The starting design was a 74-residue minibinder that laid its second and third helices against a largely helical patch near the N-terminus of SufE, an Fe-S metabolism associated protein from Methylobacteriaceae. Nothing here was measured: the structures and the effects on binding are all predictions.

Target sequence: MLPPIDTIIENFEIVEDDDMRLEYLIELGRALPPMPESERTEANRVHGCESQVWIDTKAEPSDGTPRLVLHGFSDSFIVRGFVALMVALYTGKTPREAAETDGLDLFRQLRFGAHVTSKRSNGVRAMAERIHRDAVRLAAGA

Starting design: SSEEELQRGLQKARDLYEEMRNKMLKVDPVIRHKLKIEALLRFFAIAKEVKDPKAKEKVKELIKPLLKELWKIQ

Here is the predicted structure of the unmutated complex.
């Protein structure tokens, strides 16, 4: 089970070593709720990532206000960790709040080492842009 | 009290460090990596348990070097 995003950010403050950051990221990917194979569809596929990535973004009612529920998966341990960060960041937000949230900025805030950022930033951007588009669509349909 | 929270958090962090260091010294490198991950997650839990913000920051400042020392064990 994924911790709340504020807990994740706090934990990354404790982890000062690039190797430790990477290992914690991988552990977050292991905590990602499973995504059934039936949900790993082309419609859910995120392109622009070096690995296979699926993200499903839904709005579910909660006391009169729809809130996002995200599911995701990747066949890469490192990329699955980034999917977990996106799920933790966006799940529970309203579509409007999510549309105003910058998932790429979270990636930068956590200060992964240059060897990770040079290869992964385009994939993280693609994920954040996909979630933004889905959030805008869900806000308009609400 | 916040002082009791602080002292408890500091002692838990020191005790965890000694526990994990002693375990790591008794196992081969493959098992040692699993223990490093366990230590990481358990240190997070210690910091999380401290509610007072000032005490939490002091406990985190102790945890950082302790965790670094454990990660150096090969």
């Amino acid at each position: 089970m994924l911790p709340p995003i504020d807990t994740i950010i706090e934990n990354f403050e404790i982890v000062e070593d690039d190797d430790m950051r990477l290992e914690y990221l991988i552990e977050l990917g292991r905590a990602l709720p499973p995504m059934p194979e039936s949900e790993r569809t082309e419609a859910n596929r995120v392109h622009g990532c070096e690995s296979q990535v699926w993200i499903d973004t839904k709005a579910e009612p909660s006391d009169g206000t729809p809130r996002l529920v995200l599911h995701g998966f990747s066949d890469s341990f490192i990329v699955r960790g980034f999917v977990a960060l996106m799920v933790a960041l966006y799940t529970g937000k309203t579509p409007r709040e999510a549309a105003e949230t910058d998932g790429l900025d979270l990636f930068r805030q956590l200060r992964f080492g240059a060897h990770v950022t040079s290869k992964r930033s385009n994939g993280v951007r693609a994920m954040a842009e996909r979630i933004h588009r889905d959030a805008v669509r869900l806000a308009a349909g609400a | 009290s916040s002082e009791e929270e602080l002292q408890r958090g500091l002692q838990k962090a020191r005790d965890l460090y000694e526990e994990m260091r002693n375990k790591m010294l008794k196992v081969d490198p493959v098992i040692r990596h699993k223990l490093k991950i366990e230590a990481l997650l358990r240190f997070f839990a210690i910091a999380k348990e401290v509610k007072d913000p000032k005490a939490k920051e002091k406990v985190k400042e102790l945890i950082k070097p302790l965790l670094k020392e454990l990660w150096k064990i090969q």

From the binder's helix 2, F44 nestled among target N11, I14, V15 and Y24. L40 and L41 also leaned on that tyrosine, I37 lay across target E23 and E27, and H33 touched E23. From helix 3, L67 and W71 covered target M20, with W71 reaching E23 too. The binder's lysines faced target glutamates: K56 paired with E10, K60 with E10 and E13, and K68 with E16, while K64 rested on I14 and E16.

H33R with L67F was expected to reduce affinity sharply. R33 formed a salt bridge to target E23 where the histidine had packed, and F67 stayed on target M20, while binder L41 left target Y24. Neither new contact looked harmful, and the blame could not be divided between the mutations.

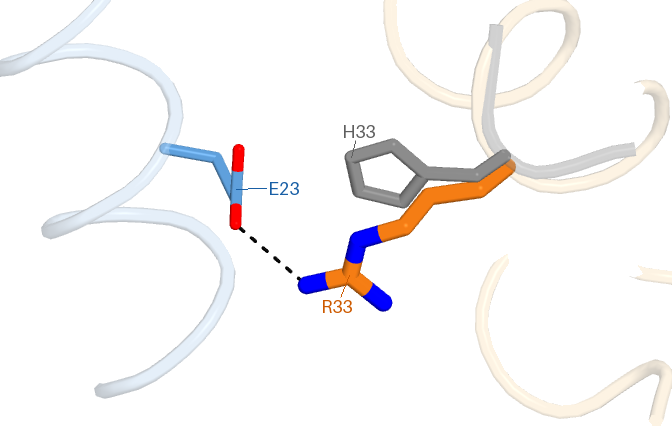
H33R beside target E23, with the old side chain gray, the new one orange and target residues blue. Each close-up shows one of several predicted models, with close polar atoms joined by dashes; only those that persist from model to model count as bonds in the text.

K60R also brought a large predicted reduction in affinity. The lysine had lain along target E10 and I14 while bridging E10 and E13; arginine gave all that up for a salt bridge to E16. The charge was unchanged, so the fit of the side chain probably mattered.

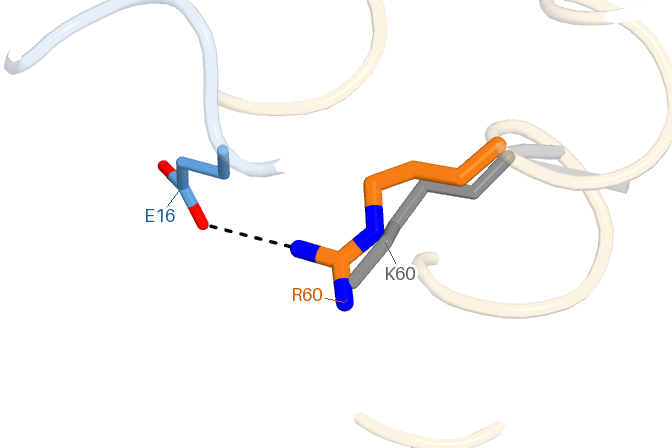
K60R and target E16, with the old binder laid onto the new pose.

Together, R32K and W71F were expected to enhance affinity. Position 32 had no lasting target contact with either residue, and F71 kept target M20 while releasing E23. A smaller, wholly nonpolar ring may suit the methionine, though neither mutation was tested alone. Both were carried forward as the working design.

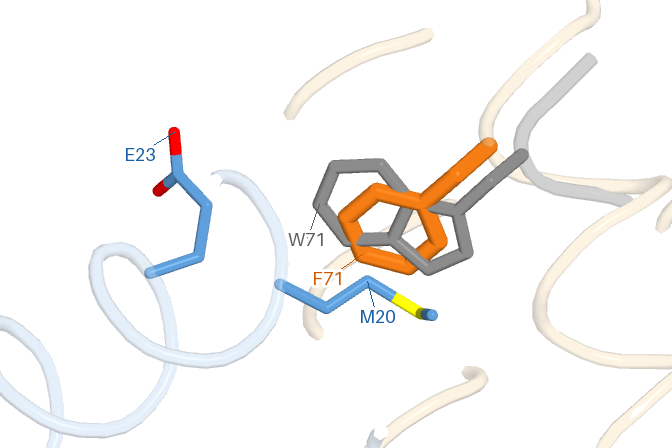
W71F with target M20 and E23.

Combining F44H with F71L was expected to reduce affinity severely. The mutant could not be placed reliably on the target, so there were no new contacts to read. It had replaced both the phenyl ring beside target Y24 and the one on M20, plausibly weakening two nonpolar patches at once.

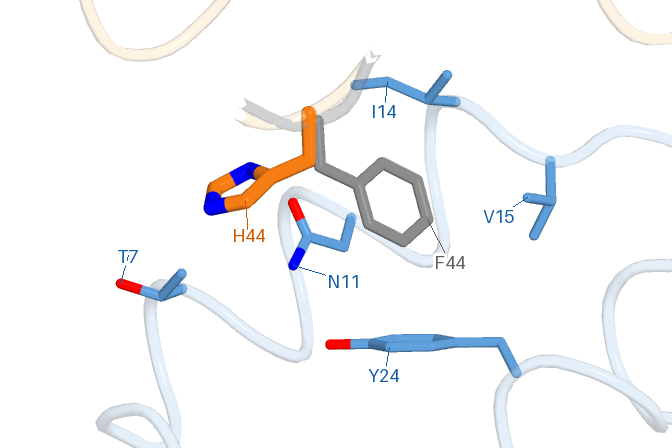
F44H laid onto the earlier design's pose, among target T7, N11, I14, V15 and Y24.

For I37N, the expectation was greatly reduced affinity. Isoleucine had spanned target E23 and E27, whereas asparagine held only E27, albeit with a hydrogen bond. A short polar group pays to shed its water, and that bond apparently did not replace the lost aliphatic surface.

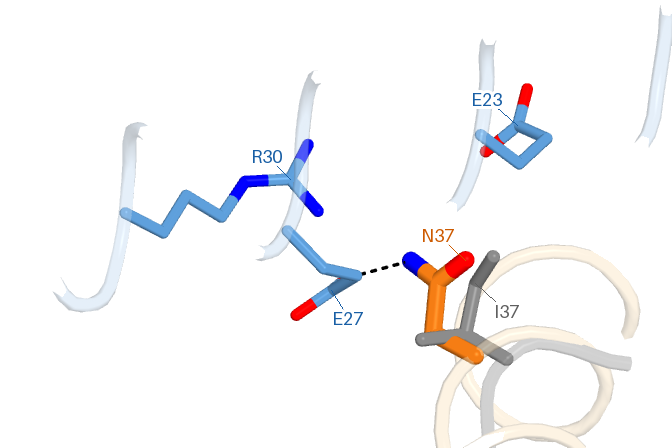
I37N near target E23, E27 and R30.

L40M was expected to enhance affinity. Methionine kept the leucine's contact with target Y24 and added V15, suggesting that a longer, unbranched chain filled this nonpolar patch better. Binder L41 also returned to Y24, and K68 regained its salt bridge to target E16. M40 joined the working design.

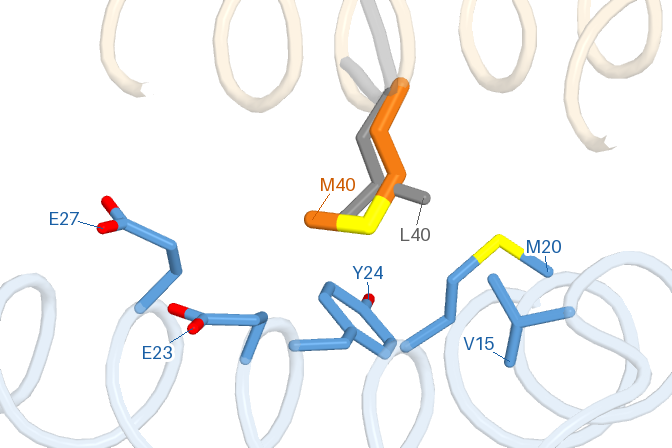
L40M among target V15, M20, E23, Y24 and E27.

Predicted affinity was much reduced by L67W. The indole touched target E23 as well as M20, but the binder shifted, lifting L41 off target Y24 and costing K56 its packing against E10. The bulky ring probably could not fit without moving the helices.

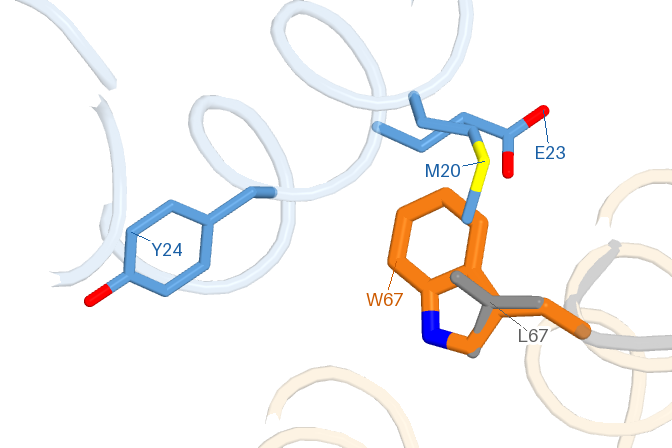
L67W with target M20, E23 and Y24, the old binder laid onto the new pose.

The F44I and K56R mutant was expected to reduce affinity substantially. I44 retained target N11, I14 and Y24 but fell short of V15, and R56 kept the salt bridge to target E10 without lying against it. Either loss of packing could have contributed.

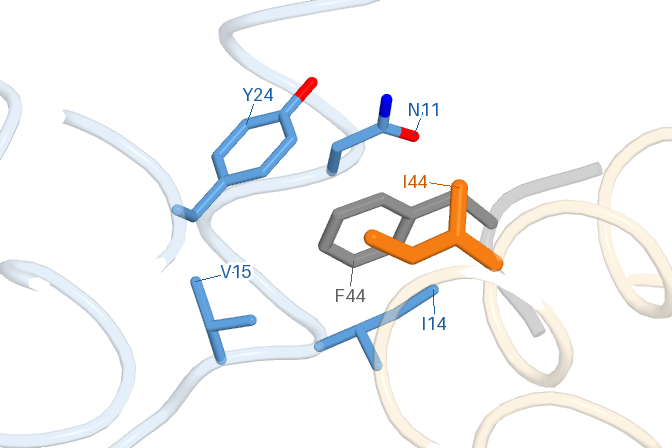
F44I from the double mutant, with target N11, I14, V15 and Y24.

With F44Q and F71V, expected affinity was again heavily reduced. Glutamine abandoned target I14, V15 and Y24, staying by N11 and hydrogen-bonding to E10, while V71 touched target D17 and M20. The binder moved, and its K56 lost target E10 entirely. A polar amide seemed a poor substitute for the ring, although the valine may have shared the blame.

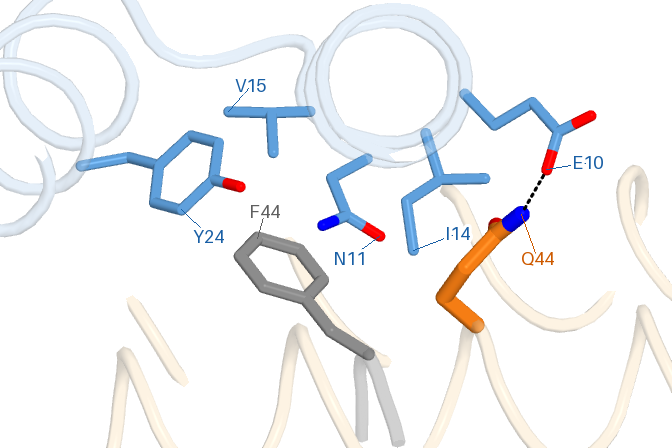
F44Q amid target E10, N11, I14, V15 and Y24.

F44I on its own was expected to reduce affinity steeply. Here isoleucine reached only target N11 and Y24, and binder K56 and K60 no longer packed against target E10. The mutation thus needed no help from K56R to do harm. Hydrophobicity alone was apparently insufficient, with the breadth of the ring needed to span the site.

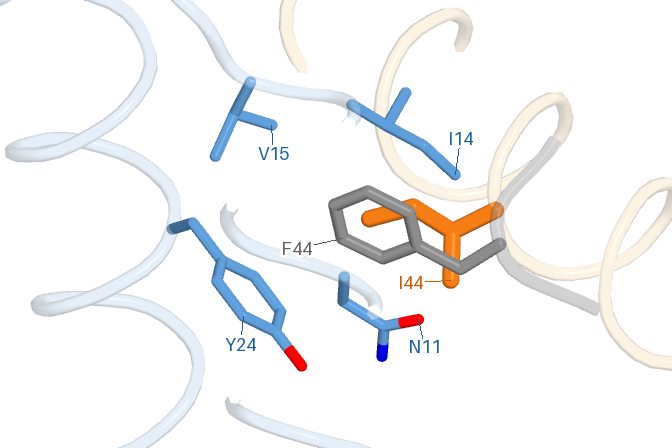
F44I alone, with target N11, I14, V15 and Y24.

Pairing K48L with K64I gave a large expected reduction in affinity. K48 had only grazed target T7, but leucine settled on I14, while position 64 moved from target I14 and E16 to D17. In the shifted pose, binder I37 lost target E23 and F44 lost N11. The added nonpolar surface may have drawn the helices out of register.

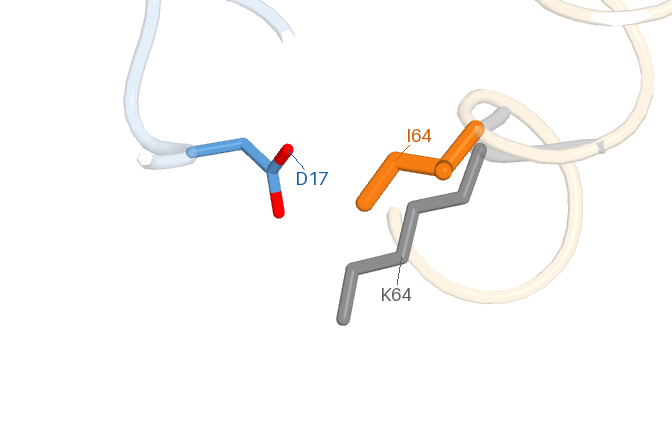
K64I and target D17, with the old binder laid onto the new pose.

I37K left predicted affinity essentially unchanged. Lysine exchanged the packing on target E23 and E27 for a salt bridge to E27, but also approached the positive target R30. Gains and costs may have cancelled, and the working design kept isoleucine.

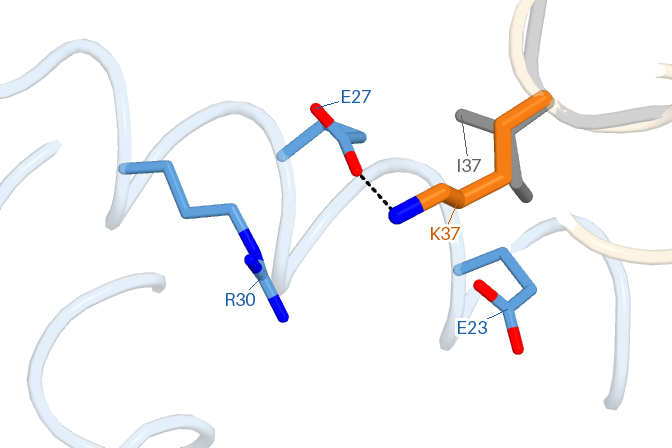
I37K beside target E23, E27 and R30.

K60M plus K64N was expected to reduce affinity. M60 still touched target I14 but could not pair with E10 or E13, while N64 hydrogen-bonded to the target backbone at I14 and E16. Binder M40 also lost target V15. The new bonds seemingly did not repay these losses, though the two mutations could not be judged separately.

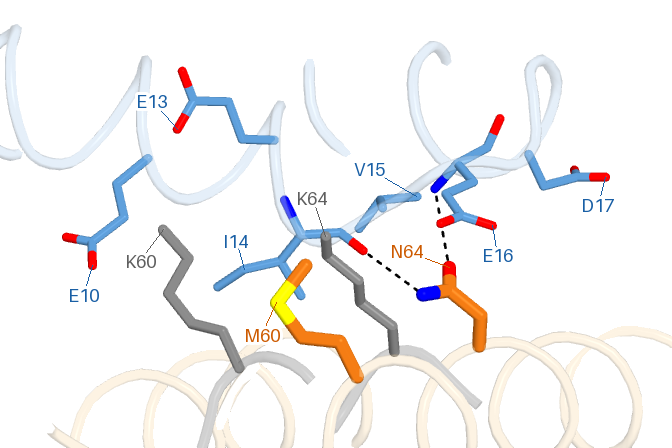
K60M and K64N with target E10, E13, I14, V15, E16 and D17.

A marked reduction in affinity was expected from M40I with K68N. The branched isoleucine left target V15 and Y24 for M20, and position 68 traded its salt bridge to target E16 for a hydrogen bond. Both the vacated patch and the missing charge were plausible causes.

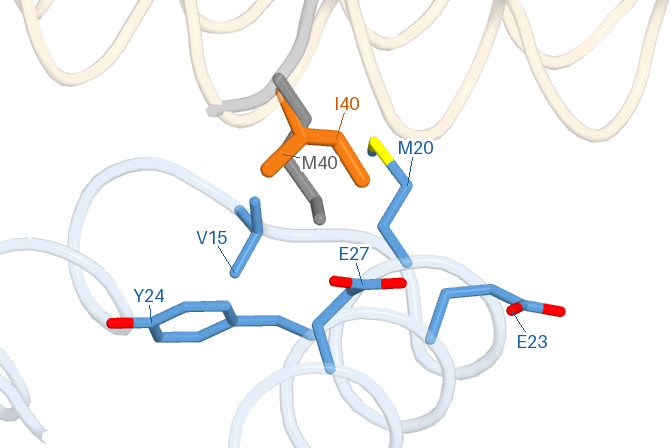
M40I among target V15, M20, E23, Y24 and E27.

L41E was predicted to reduce affinity. Leucine had rested on target Y24, whereas glutamate merely brushed E27, and binder K68 lost its salt bridge to target E16. A carboxylate was probably unwelcome on so acidic a surface.

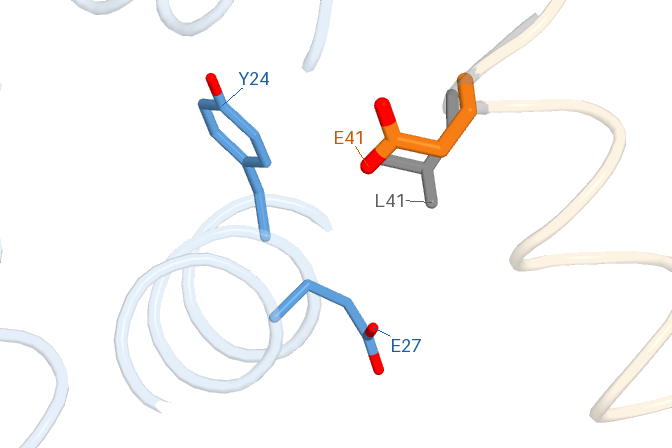
L41E near target Y24 and E27.

For K48Q, the expectation was enhanced affinity. Glutamine settled against target T7, which lysine had hardly reached, and elsewhere binder H33 gained packing with target E23 and K68 with M20. A shorter, neutral amide may sit more comfortably beside threonine. Q48 entered the working design.

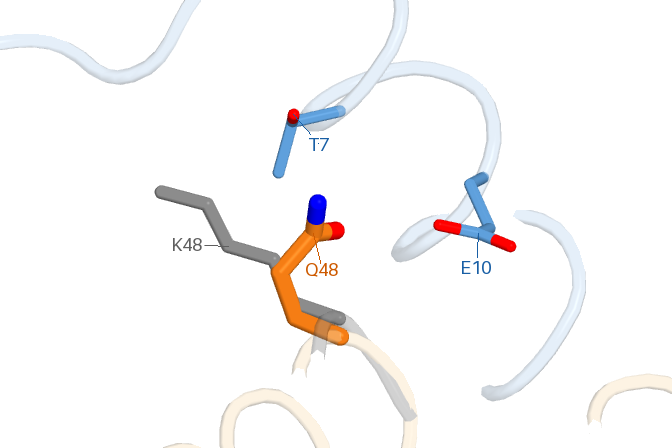
K48Q with target T7 and E10.

A47D was expected to reduce affinity. Aspartate made fuller contact with target I14 than alanine had, but brought a negative charge close to target E10, against which binder K56 stopped packing. Repulsion likely outweighed the extra contact.

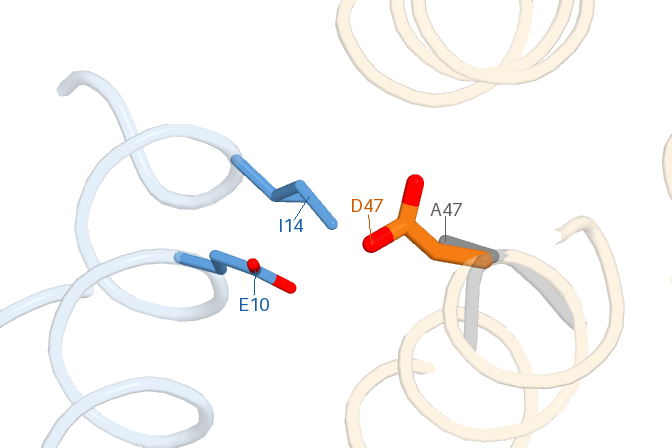
A47D beside target E10 and I14.

K64R made no appreciable difference to expected affinity. Arginine preserved the packing on target I14 and E16 and added a hydrogen bond to the backbone of E13, perhaps worth little in competition with water. The lysine stayed.

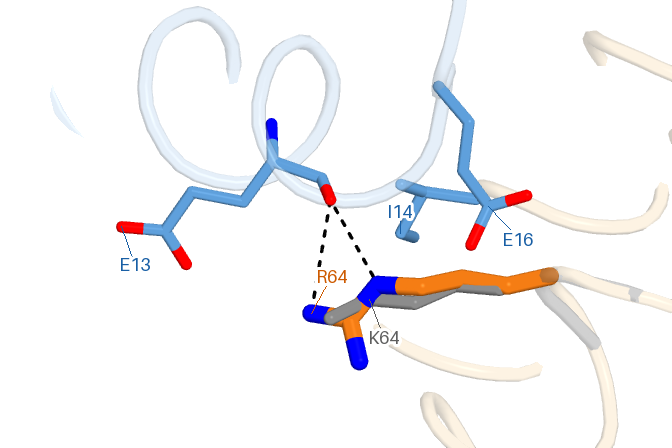
K64R with target E13, I14 and E16.

The best design overall carried R32K, L40M, K48Q and W71F. Its interface was modelled with confidence, and together these mutations were expected to enhance affinity greatly over the start.

Final design: SSEEELQRGLQKARDLYEEMRNKMLKVDPVIKHKLKIEAMLRFFAIAQEVKDPKAKEKVKELIKPLLKELFKIQ

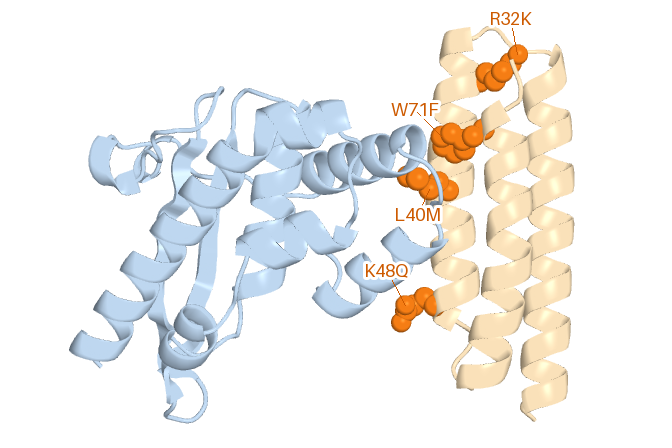
The final complex, with the target pale blue, the binder pale orange and the side chains that differ from the start as orange spheres.

The predictions favored a binder that covered the target's I14, V15, M20 and Y24 with closely fitted nonpolar side chains. On helix 2, that meant phenylalanine at 44 and a flexible methionine at 40, supported by leucine at 41, isoleucine or lysine at 37, and glutamine at 48 against target T7. On helix 3, it meant leucine at 67 and, on less direct evidence, phenylalanine at 71 over target M20. Long positive side chains suited the surrounding glutamates, particularly lysine at 60 for target E10 and E13, while 64 accepted lysine or arginine. The predictions disfavored smaller or polar replacements for F44, aromatic bulk at 67, a short amide at 37 and acids at 41 or 47. A new hydrogen bond or salt bridge seldom made up for the packing it displaced.